Designing a minibinder for an archaeal tRNA methyltransferase

A tyrosine stands out at this binding site, sharing a loop with two phenylalanines beside a largely hydrophobic stretch of helix. It belongs to the target, tRNA (pseudouridine(54)-N(1))-methyltransferase from Candidatus Aenigmatarchaeota archaeon. All structures and binding outcomes here are computed by a model, and none is measured in an assay.

The target sequence is: MRRFVVFSAKGRTRGDFKDLMKAGRLDIIAHSVIASLFLSHGIRKNVELHVILNGPPDPPKHIIFCYDEKIPISKKDVGELLRATLWKYKKGKLVRAFPGVFIEKKSFEEVLEELSSYPIYLLDRKGKNFEEVKIGENPVFVLGDHEGLPKKQYKFAKKICRERVSVGPFDYFTSQCIVVVNNFLDRKNIW

The starting minibinder, 65 residues long, is: MSFYEEFIEEFEKHLEIVEKLDKRQGIHFFLQFFDSFAKSKGKFEQSDGGEQNILILNEALYKFF

Here is the predicted structure of the unmutated complex.
């Protein structure tokens, strides 16, 4: 199982928006869903995308996207799925909003602690070339949105990660990082 | 011609250069080229090239790397 953890410091935590770009750049989150789960002719069965939204009005929100035969993901409507999922949040519950889509109130730090039995890799431009790193089984890759990880989240992730890893010498888009990581893991047959 | 087909055709013009690069440098060149190409087609102004651009990026990355 591959896991991607994307932190969005300003991503809105209620589905009362119409434009993803004006909701703390939730368009970047929608693109992360596509990059992590979608293939031209199917959906990856071995990937979980964990999203932590920390923007107003009710942070944090933890959303999980994973494979389900009945998952209502259209390549054109991931943004609407994200918006609808936010409306299905119920205080004190892990809600199955849709097949393969879950939402709860949980912080970035709590999510990483729950995943800490798996090898955690922090994406960082100044990290080791990830193609030279021996990636463990059931890897977890941690990254931010277009603003990166804020200092608090970066420091926590750095403390708990096995390695800081780099996909290249530039600060690429979140979706590009995910695409490159998936490509590398596929070529190496790494879960 | 589709966006994908146009991208593949244009990127292929640079394969002799890319083949001389190590994989990290080759992927970097590929990503920068994709961003410039998407911008030239007016698609860059949508967040990171839109949902369709991500699928195209993924398919093209597999073709060349």

The binder's second helix lies against the target's aromatic loop, around Tyr172, while its third helix covers target residues including Ile34, Val179 and Asn183. Each step makes one substitution in the baseline, meaning the best design so far.

Binder Leu61, on the third helix, rests against target Val179, Val180 and Asn183. What happens with L61T?

Prediction: The design is far less likely to bind, by the model, and Leu61 stays. No reliable pose emerges, so the new contacts are unknown. Threonine is shorter and more polar than leucine, and probably covers the two valines poorly.

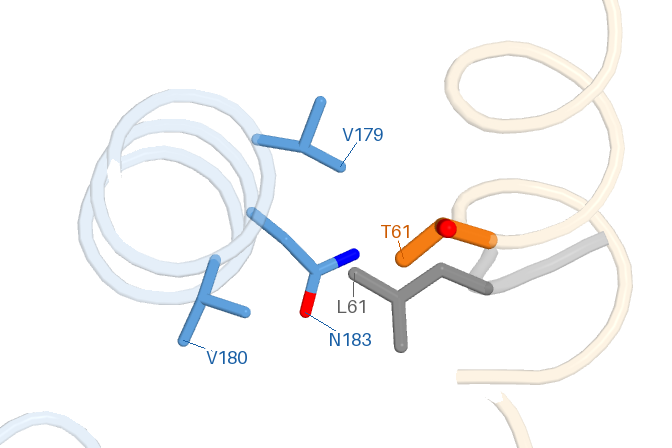
L61T, with the old side chain in gray, the new one in orange, and target Val179, Val180 and Asn183 in blue. The close-ups each come from a single predicted structure, whose polar contacts are dashed; the description keeps to bonds found in a majority of the models.

On the second helix, binder Arg24 hydrogen bonds to target Ser166 and lies against Gly168. How does R24F fare?

Prediction: It is superior by the score and becomes the baseline. Phe24 gives up the hydrogen bond but spreads across target Asn129, Ser166, Val167, Gly168 and Pro169. A flat ring plausibly suits this surface, where glycine leaves the backbone accessible and proline offers a nonpolar face.

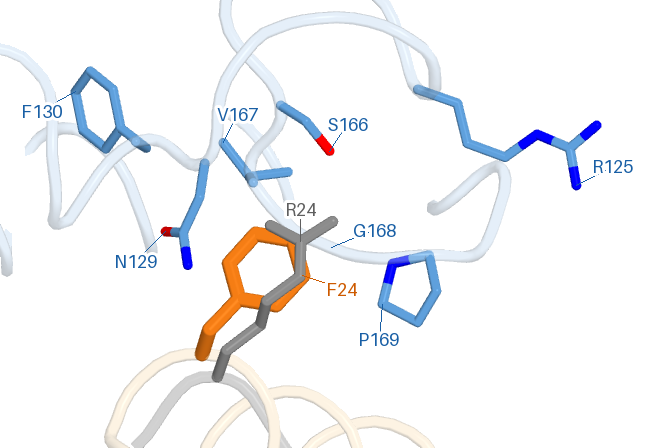
R24F beside target Asn129 and the loop from Ser166 to Pro169.

The binder's terminal residue, Phe65, only grazes target Asn183 and Arg187. What does the larger ring of F65W do?

Prediction: By the score, the variant is far inferior, so Phe65 remains. Trp65 hydrogen bonds to target Arg187 through its backbone, which requires no particular side chain. The contacts do not explain the decline.

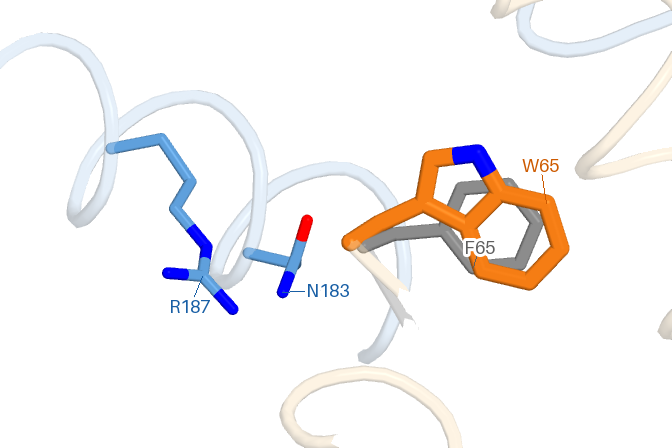
F65W with target Asn183 and Arg187.

Binder Phe24 covers target Asn129 and the stretch from Ser166 to Pro169. What if F24L puts a branched hydrocarbon there?

Prediction: The model makes binding much less likely, and the baseline stands. Leu24 reaches only target Asn129 and Val167. Elsewhere, binder Phe44 leaves target Phe173 and binder Tyr62 loses its hydrogen bond to target Arg44, although the binder's terminal backbone gains one to Arg187. Hydrophobicity alone seems insufficient at position 24.

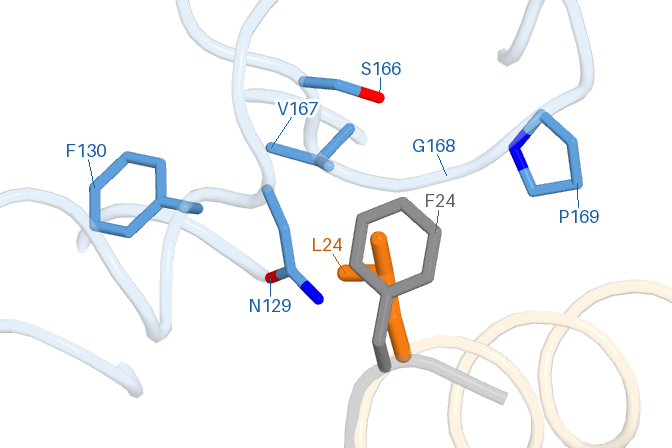
F24L near target Asn129, Val167 and Pro169.

Binder Asp35, on the second helix, forms a hydrogen bond with target Gln176. How does D35L compare?

Prediction: It is inferior by a wide margin in the score and is set aside. Leu35 meets target Phe173, and binder Leu55 picks up target Lys75. Leucine's side chain cannot hydrogen bond, and the added packing apparently fails to make up for the lost polar link.

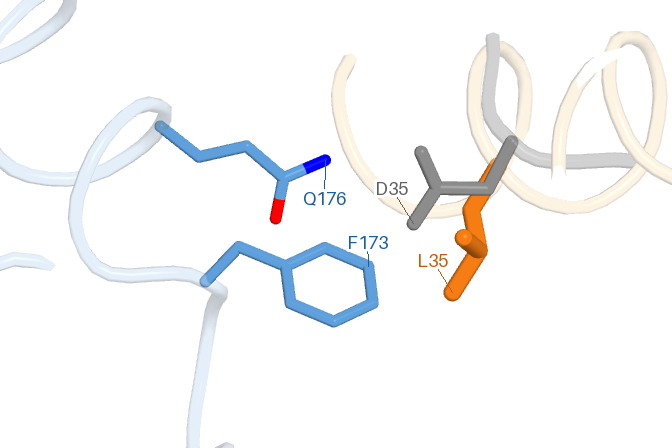
D35L with target Phe173 and Gln176.

The ring of binder Phe24 lies across target Asn129 and the Ser166 to Pro169 loop. What comes of F24I, which branches nearer the backbone than leucine?

Prediction: This design is less likely to bind, by the model, and Phe24 stays. Ile24 touches just target Asn129 and Val167. Binder Leu57 loses target Val179, while the terminal backbone gains a bond to target Arg187. Reduced loop coverage is a likely cause, though it does not explain why isoleucine costs less than leucine.

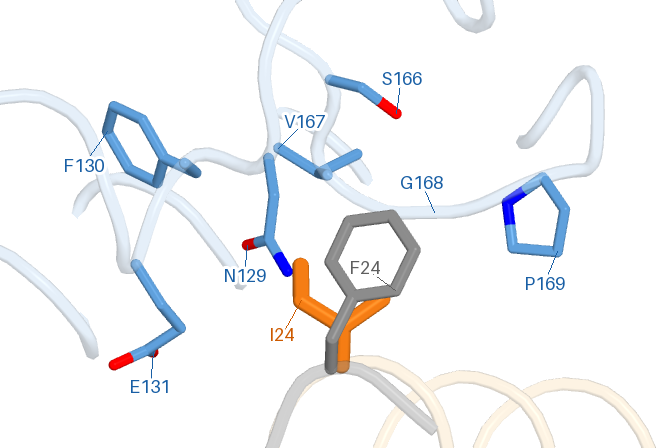
F24I among target Asn129, Val167, Gly168 and Pro169.

Gly50 sits in the binder loop ahead of the third helix, in faint contact with target His31. What is the effect of G50D?

Prediction: The score is essentially level, and the baseline keeps glycine. Asp50 also just brushes His31. Nearby, binder Asp48 gains a hydrogen bond to that histidine and packs against it and target Phe173, with no net benefit.

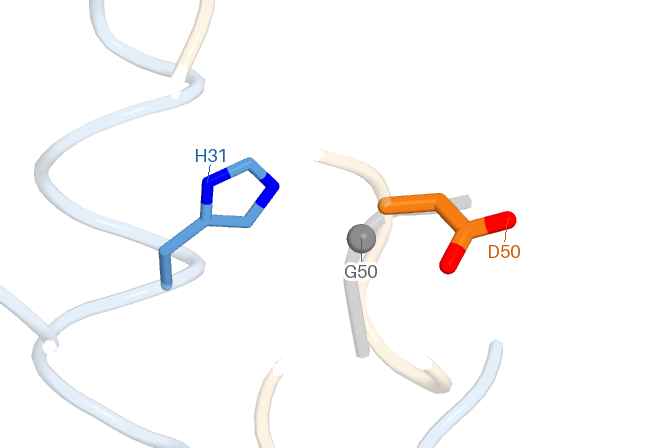
G50D next to target His31.

Binder His28, on the second helix, nestles against target Pro169, Phe170 and Tyr172 and hydrogen bonds to the tyrosine. What follows from exchanging rings with H28F?

Prediction: Binding becomes far less likely, by the model, so His28 is retained. Phe28 touches the same three residues without the hydrogen bond, and binder Phe24 trades target Pro169 for Glu131. The missing bond and the disturbed neighbor may both contribute.

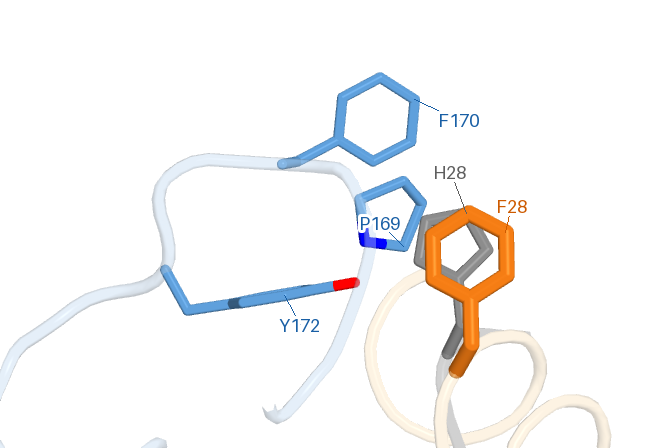
H28F against target Pro169, Phe170 and Tyr172.

Binder Phe65 has only marginal contact with target Asn183 and Arg187. What if F65G removes its side chain?

Prediction: The result is greatly inferior by the score and is dropped. The backbones of binder Gly65, Leu61 and Tyr62 all hydrogen bond to target Arg187, and binder Lys23 no longer sits near that like charge. However, binder Leu61 loses target Val179, and binder Gln32 loses target Phe170. The terminal ring may help position other parts of the binder.

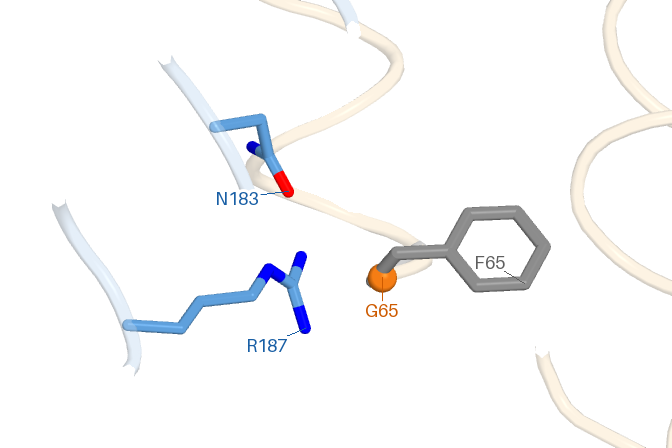
F65G beside target Asn183 and Arg187.

Binder Phe24 presents an uncharged face to target Asn129 and Ser166 through Pro169. How does the flexible, positive side chain of F24K do?

Prediction: By the model, it leaves the design much less likely to bind, and the baseline is unchanged. Lys24 contacts only target Asn129 and Gly168, and binder Gln32 parts from target Phe170. Like the original arginine, lysine seems a poor shape for covering this patch.

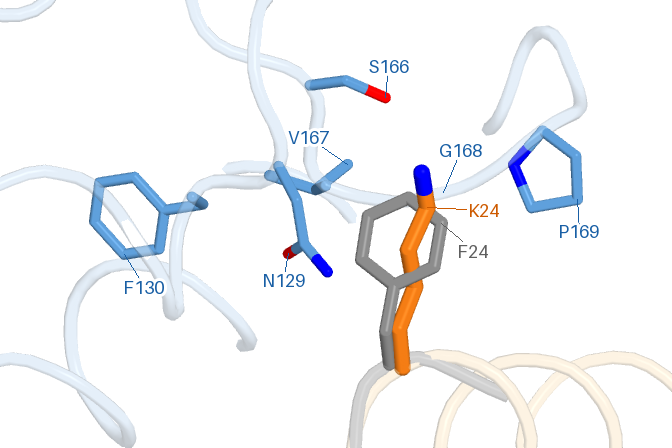
F24K with target Asn129, Gly168 and their neighbors.

Gln46, in a binder loop, skims target Met21. What does shortening it with Q46N change?

Prediction: The two designs are about equally likely to bind, by the model, and Gln46 stays. Asn46 comes near target Met21, Arg25, Asp27 and His31, but only glancingly. Neither amide engages the target firmly, which may be why the exchange matters little.

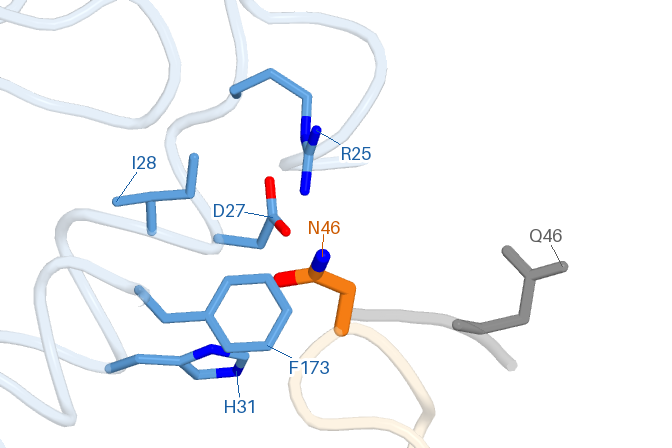
Q46N, with the old binder laid onto the new pose, near target Arg25, Asp27 and His31.

Binder Phe24 packs along target Asn129 and Ser166 to Pro169 without hydrogen bonding. What happens when F24Q supplies an amide?

Prediction: The score puts it far below the baseline, which keeps Phe24. Gln24 hydrogen bonds to target Asn129 and the backbones of Ser166 and Val167, and lies against Val167 and Gly168. Binder Leu55 gains target Lys75, but binder His28, Gln32 and Phe44 lose target Pro169, Phe170 and Phe173, respectively. The new bonds appear to come at the expense of packing along the aromatic loop.

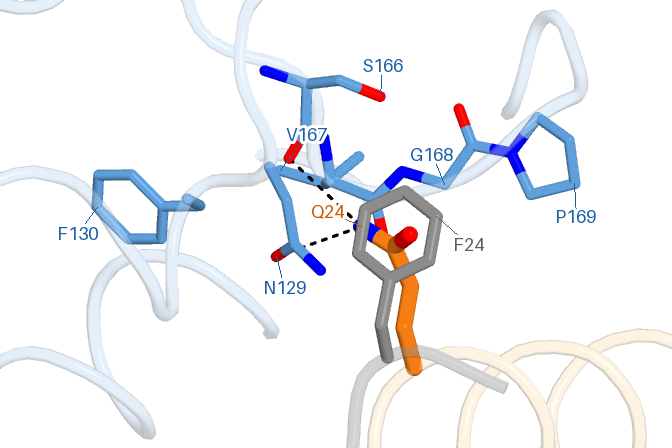
F24Q facing target Asn129, Ser166, Val167 and Gly168.

Binder Glu59, on the third helix, hydrogen bonds to target Ser40 in the starting design but hardly reaches it in the baseline. Where does E59V lead?

Prediction: The variant is much less likely to bind, by the model, and is discarded. The binder cannot be placed with confidence. Losing the carboxylate may matter, and valine is a weak helix former, but so light a contact does not account for the size of the effect.

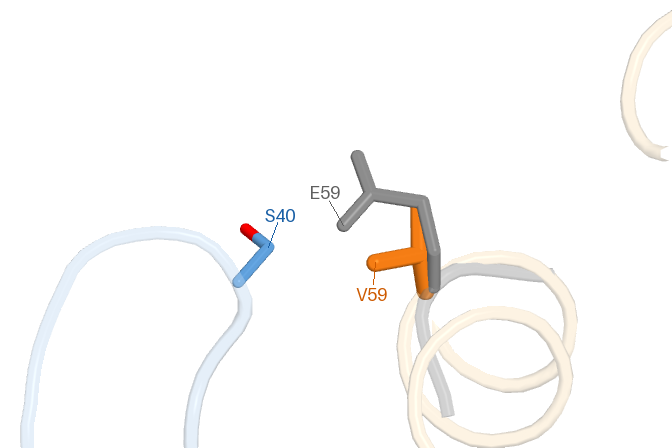
E59V near target Ser40.

Binder Phe24 spans target Asn129 and the loop from Ser166 to Pro169. How does the smaller, polar ring of F24H compare?

Prediction: Histidine is inferior by the score, so phenylalanine remains. His24 packs against target Asn129, Phe130, Val167 and Gly168 and hydrogen bonds to the backbones of Ser166 and Gly168. Its flat ring may preserve some of the fit, since it costs less than glutamine, but it misses Pro169.

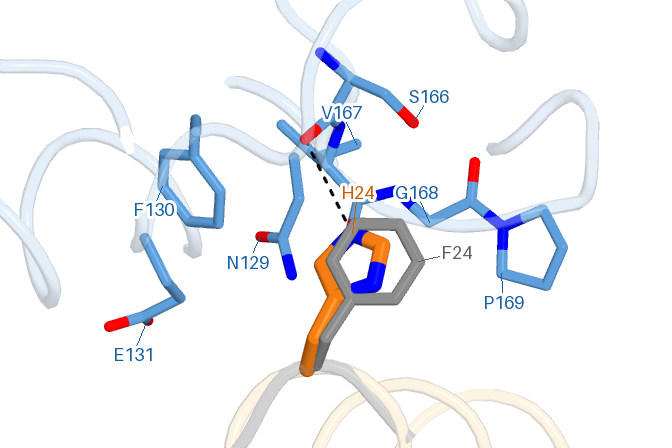
F24H with target Asn129, Phe130 and Ser166 through Pro169.

Binder Glu59 sits at the edge of contact with target Ser40. What about an aromatic side chain there, with E59Y?

Prediction: The modelled likelihood of binding falls sharply, and Glu59 stays. Again there is no dependable pose. With both a small and a large replacement faring badly, glutamate's charge or flexible polar reach may be what counts.

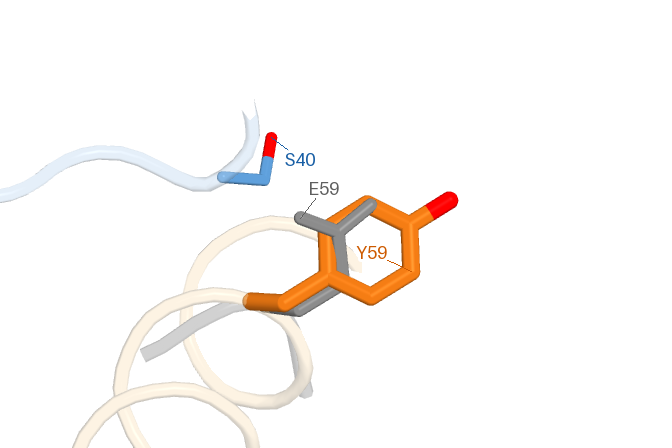
E59Y beside target Ser40.

Binder His28 combines a hydrogen bond to target Tyr172 with packing against that residue, Pro169 and Phe170. What does H28M bring?

Prediction: The design is far inferior by the score, and the baseline holds. Its pose is too uncertain to read. Methionine, like phenylalanine, lacks histidine's ring nitrogens, which supports the idea that the bond to Tyr172 matters.

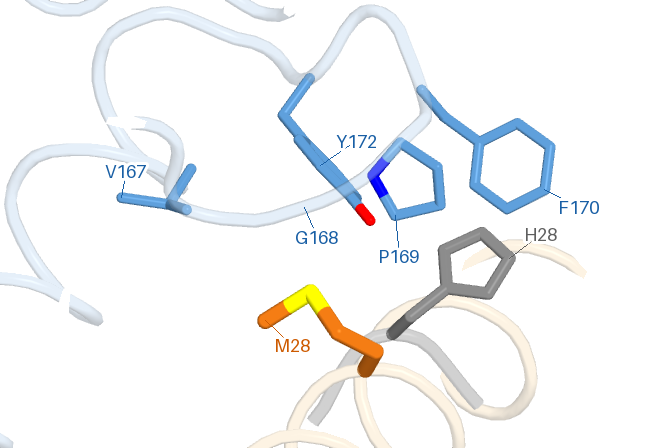
H28M alongside target Pro169, Phe170 and Tyr172.

Binder Phe65 lightly brushes target Asn183 and Arg187. How does a smaller hydrophobic residue fare in F65I?

Prediction: Binding is far less likely, by the model, and Phe65 is kept. Ile65 scarcely meets Arg187. Binder Asp48 engages target His31 and Phe173, but binder Phe24 loses target Pro169 and binder Leu61 loses target Val179. As with glycine, the cost may be indirect.

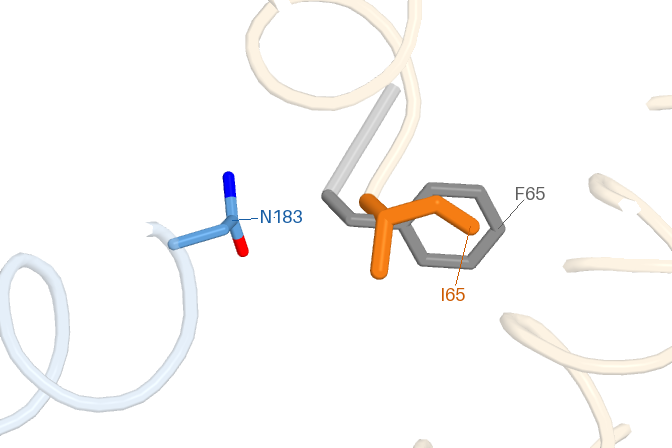
F65I next to target Asn183.

Binder Gln32, on the second helix, leans on target Phe170. What results from the longer, charged side chain of Q32R?

Prediction: This design is more likely to bind, by the model, and becomes the baseline. Arg32 still rests on Phe170, and binder Asp48 gains a hydrogen bond to target His31 and packing against His31 and Phe173. Arginine's positive charge may interact favorably with the aromatic ring of Phe170. The Asp48 contacts are a doubtful explanation on their own, since they also appear with G50D and F65I.

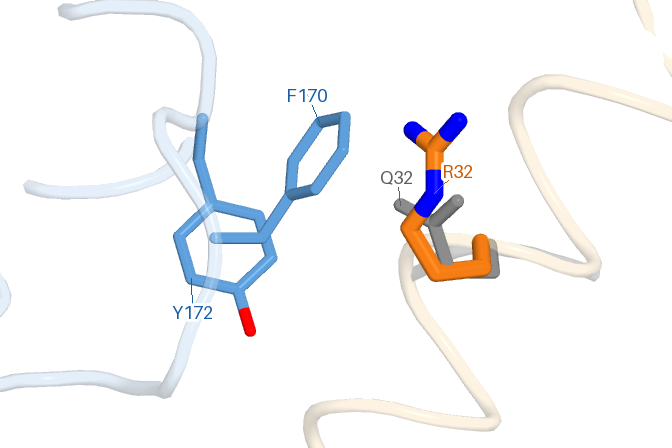
Q32R with target Phe170 and Tyr172.

The best design overall carries R24F and Q32R. It is far superior to the start by the score, and its interface is predicted with confidence.

Its sequence is: MSFYEEFIEEFEKHLEIVEKLDKFQGIHFFLRFFDSFAKSKGKFEQSDGGEQNILILNEALYKFF

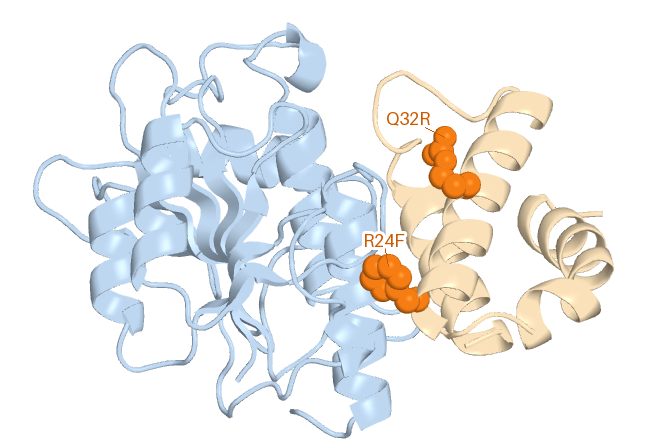
The final complex, with the target in pale blue, the binder in pale orange, and the R24F and Q32R side chains as orange spheres.

On the binder's second helix, the predictions favor a close fit to the target's aromatic loop. Position 24 does best with phenylalanine, the only residue tried there that packs against target Pro169. Position 28 favors histidine, which both packs and hydrogen bonds to target Tyr172. Position 32 prefers arginine to glutamine beside target Phe170, and position 35 favors aspartate as a polar partner for target Gln176.

On the third helix, they favor hydrophobic leucine at 61, over target Val179 and Val180, and glutamate at 59, which bonds to target Ser40 in the final model. Phenylalanine is preferred at the terminus. Binder Ile54, Leu55 and Leu57 add packing, and binder Tyr62 bonds to target Arg44 and Asp186, though no step tests these residues. Binder loop positions 46 and 50 each tolerate the one substitution tried.

The predictions argue against trading broad ring packing for extra hydrogen bonds at 24, and against exchanging the polar partners at 28 and 35 for hydrophobic ones. They also warn against treating a light contact as a free position, since every replacement tried for binder Glu59 or Phe65 makes predicted binding far less likely.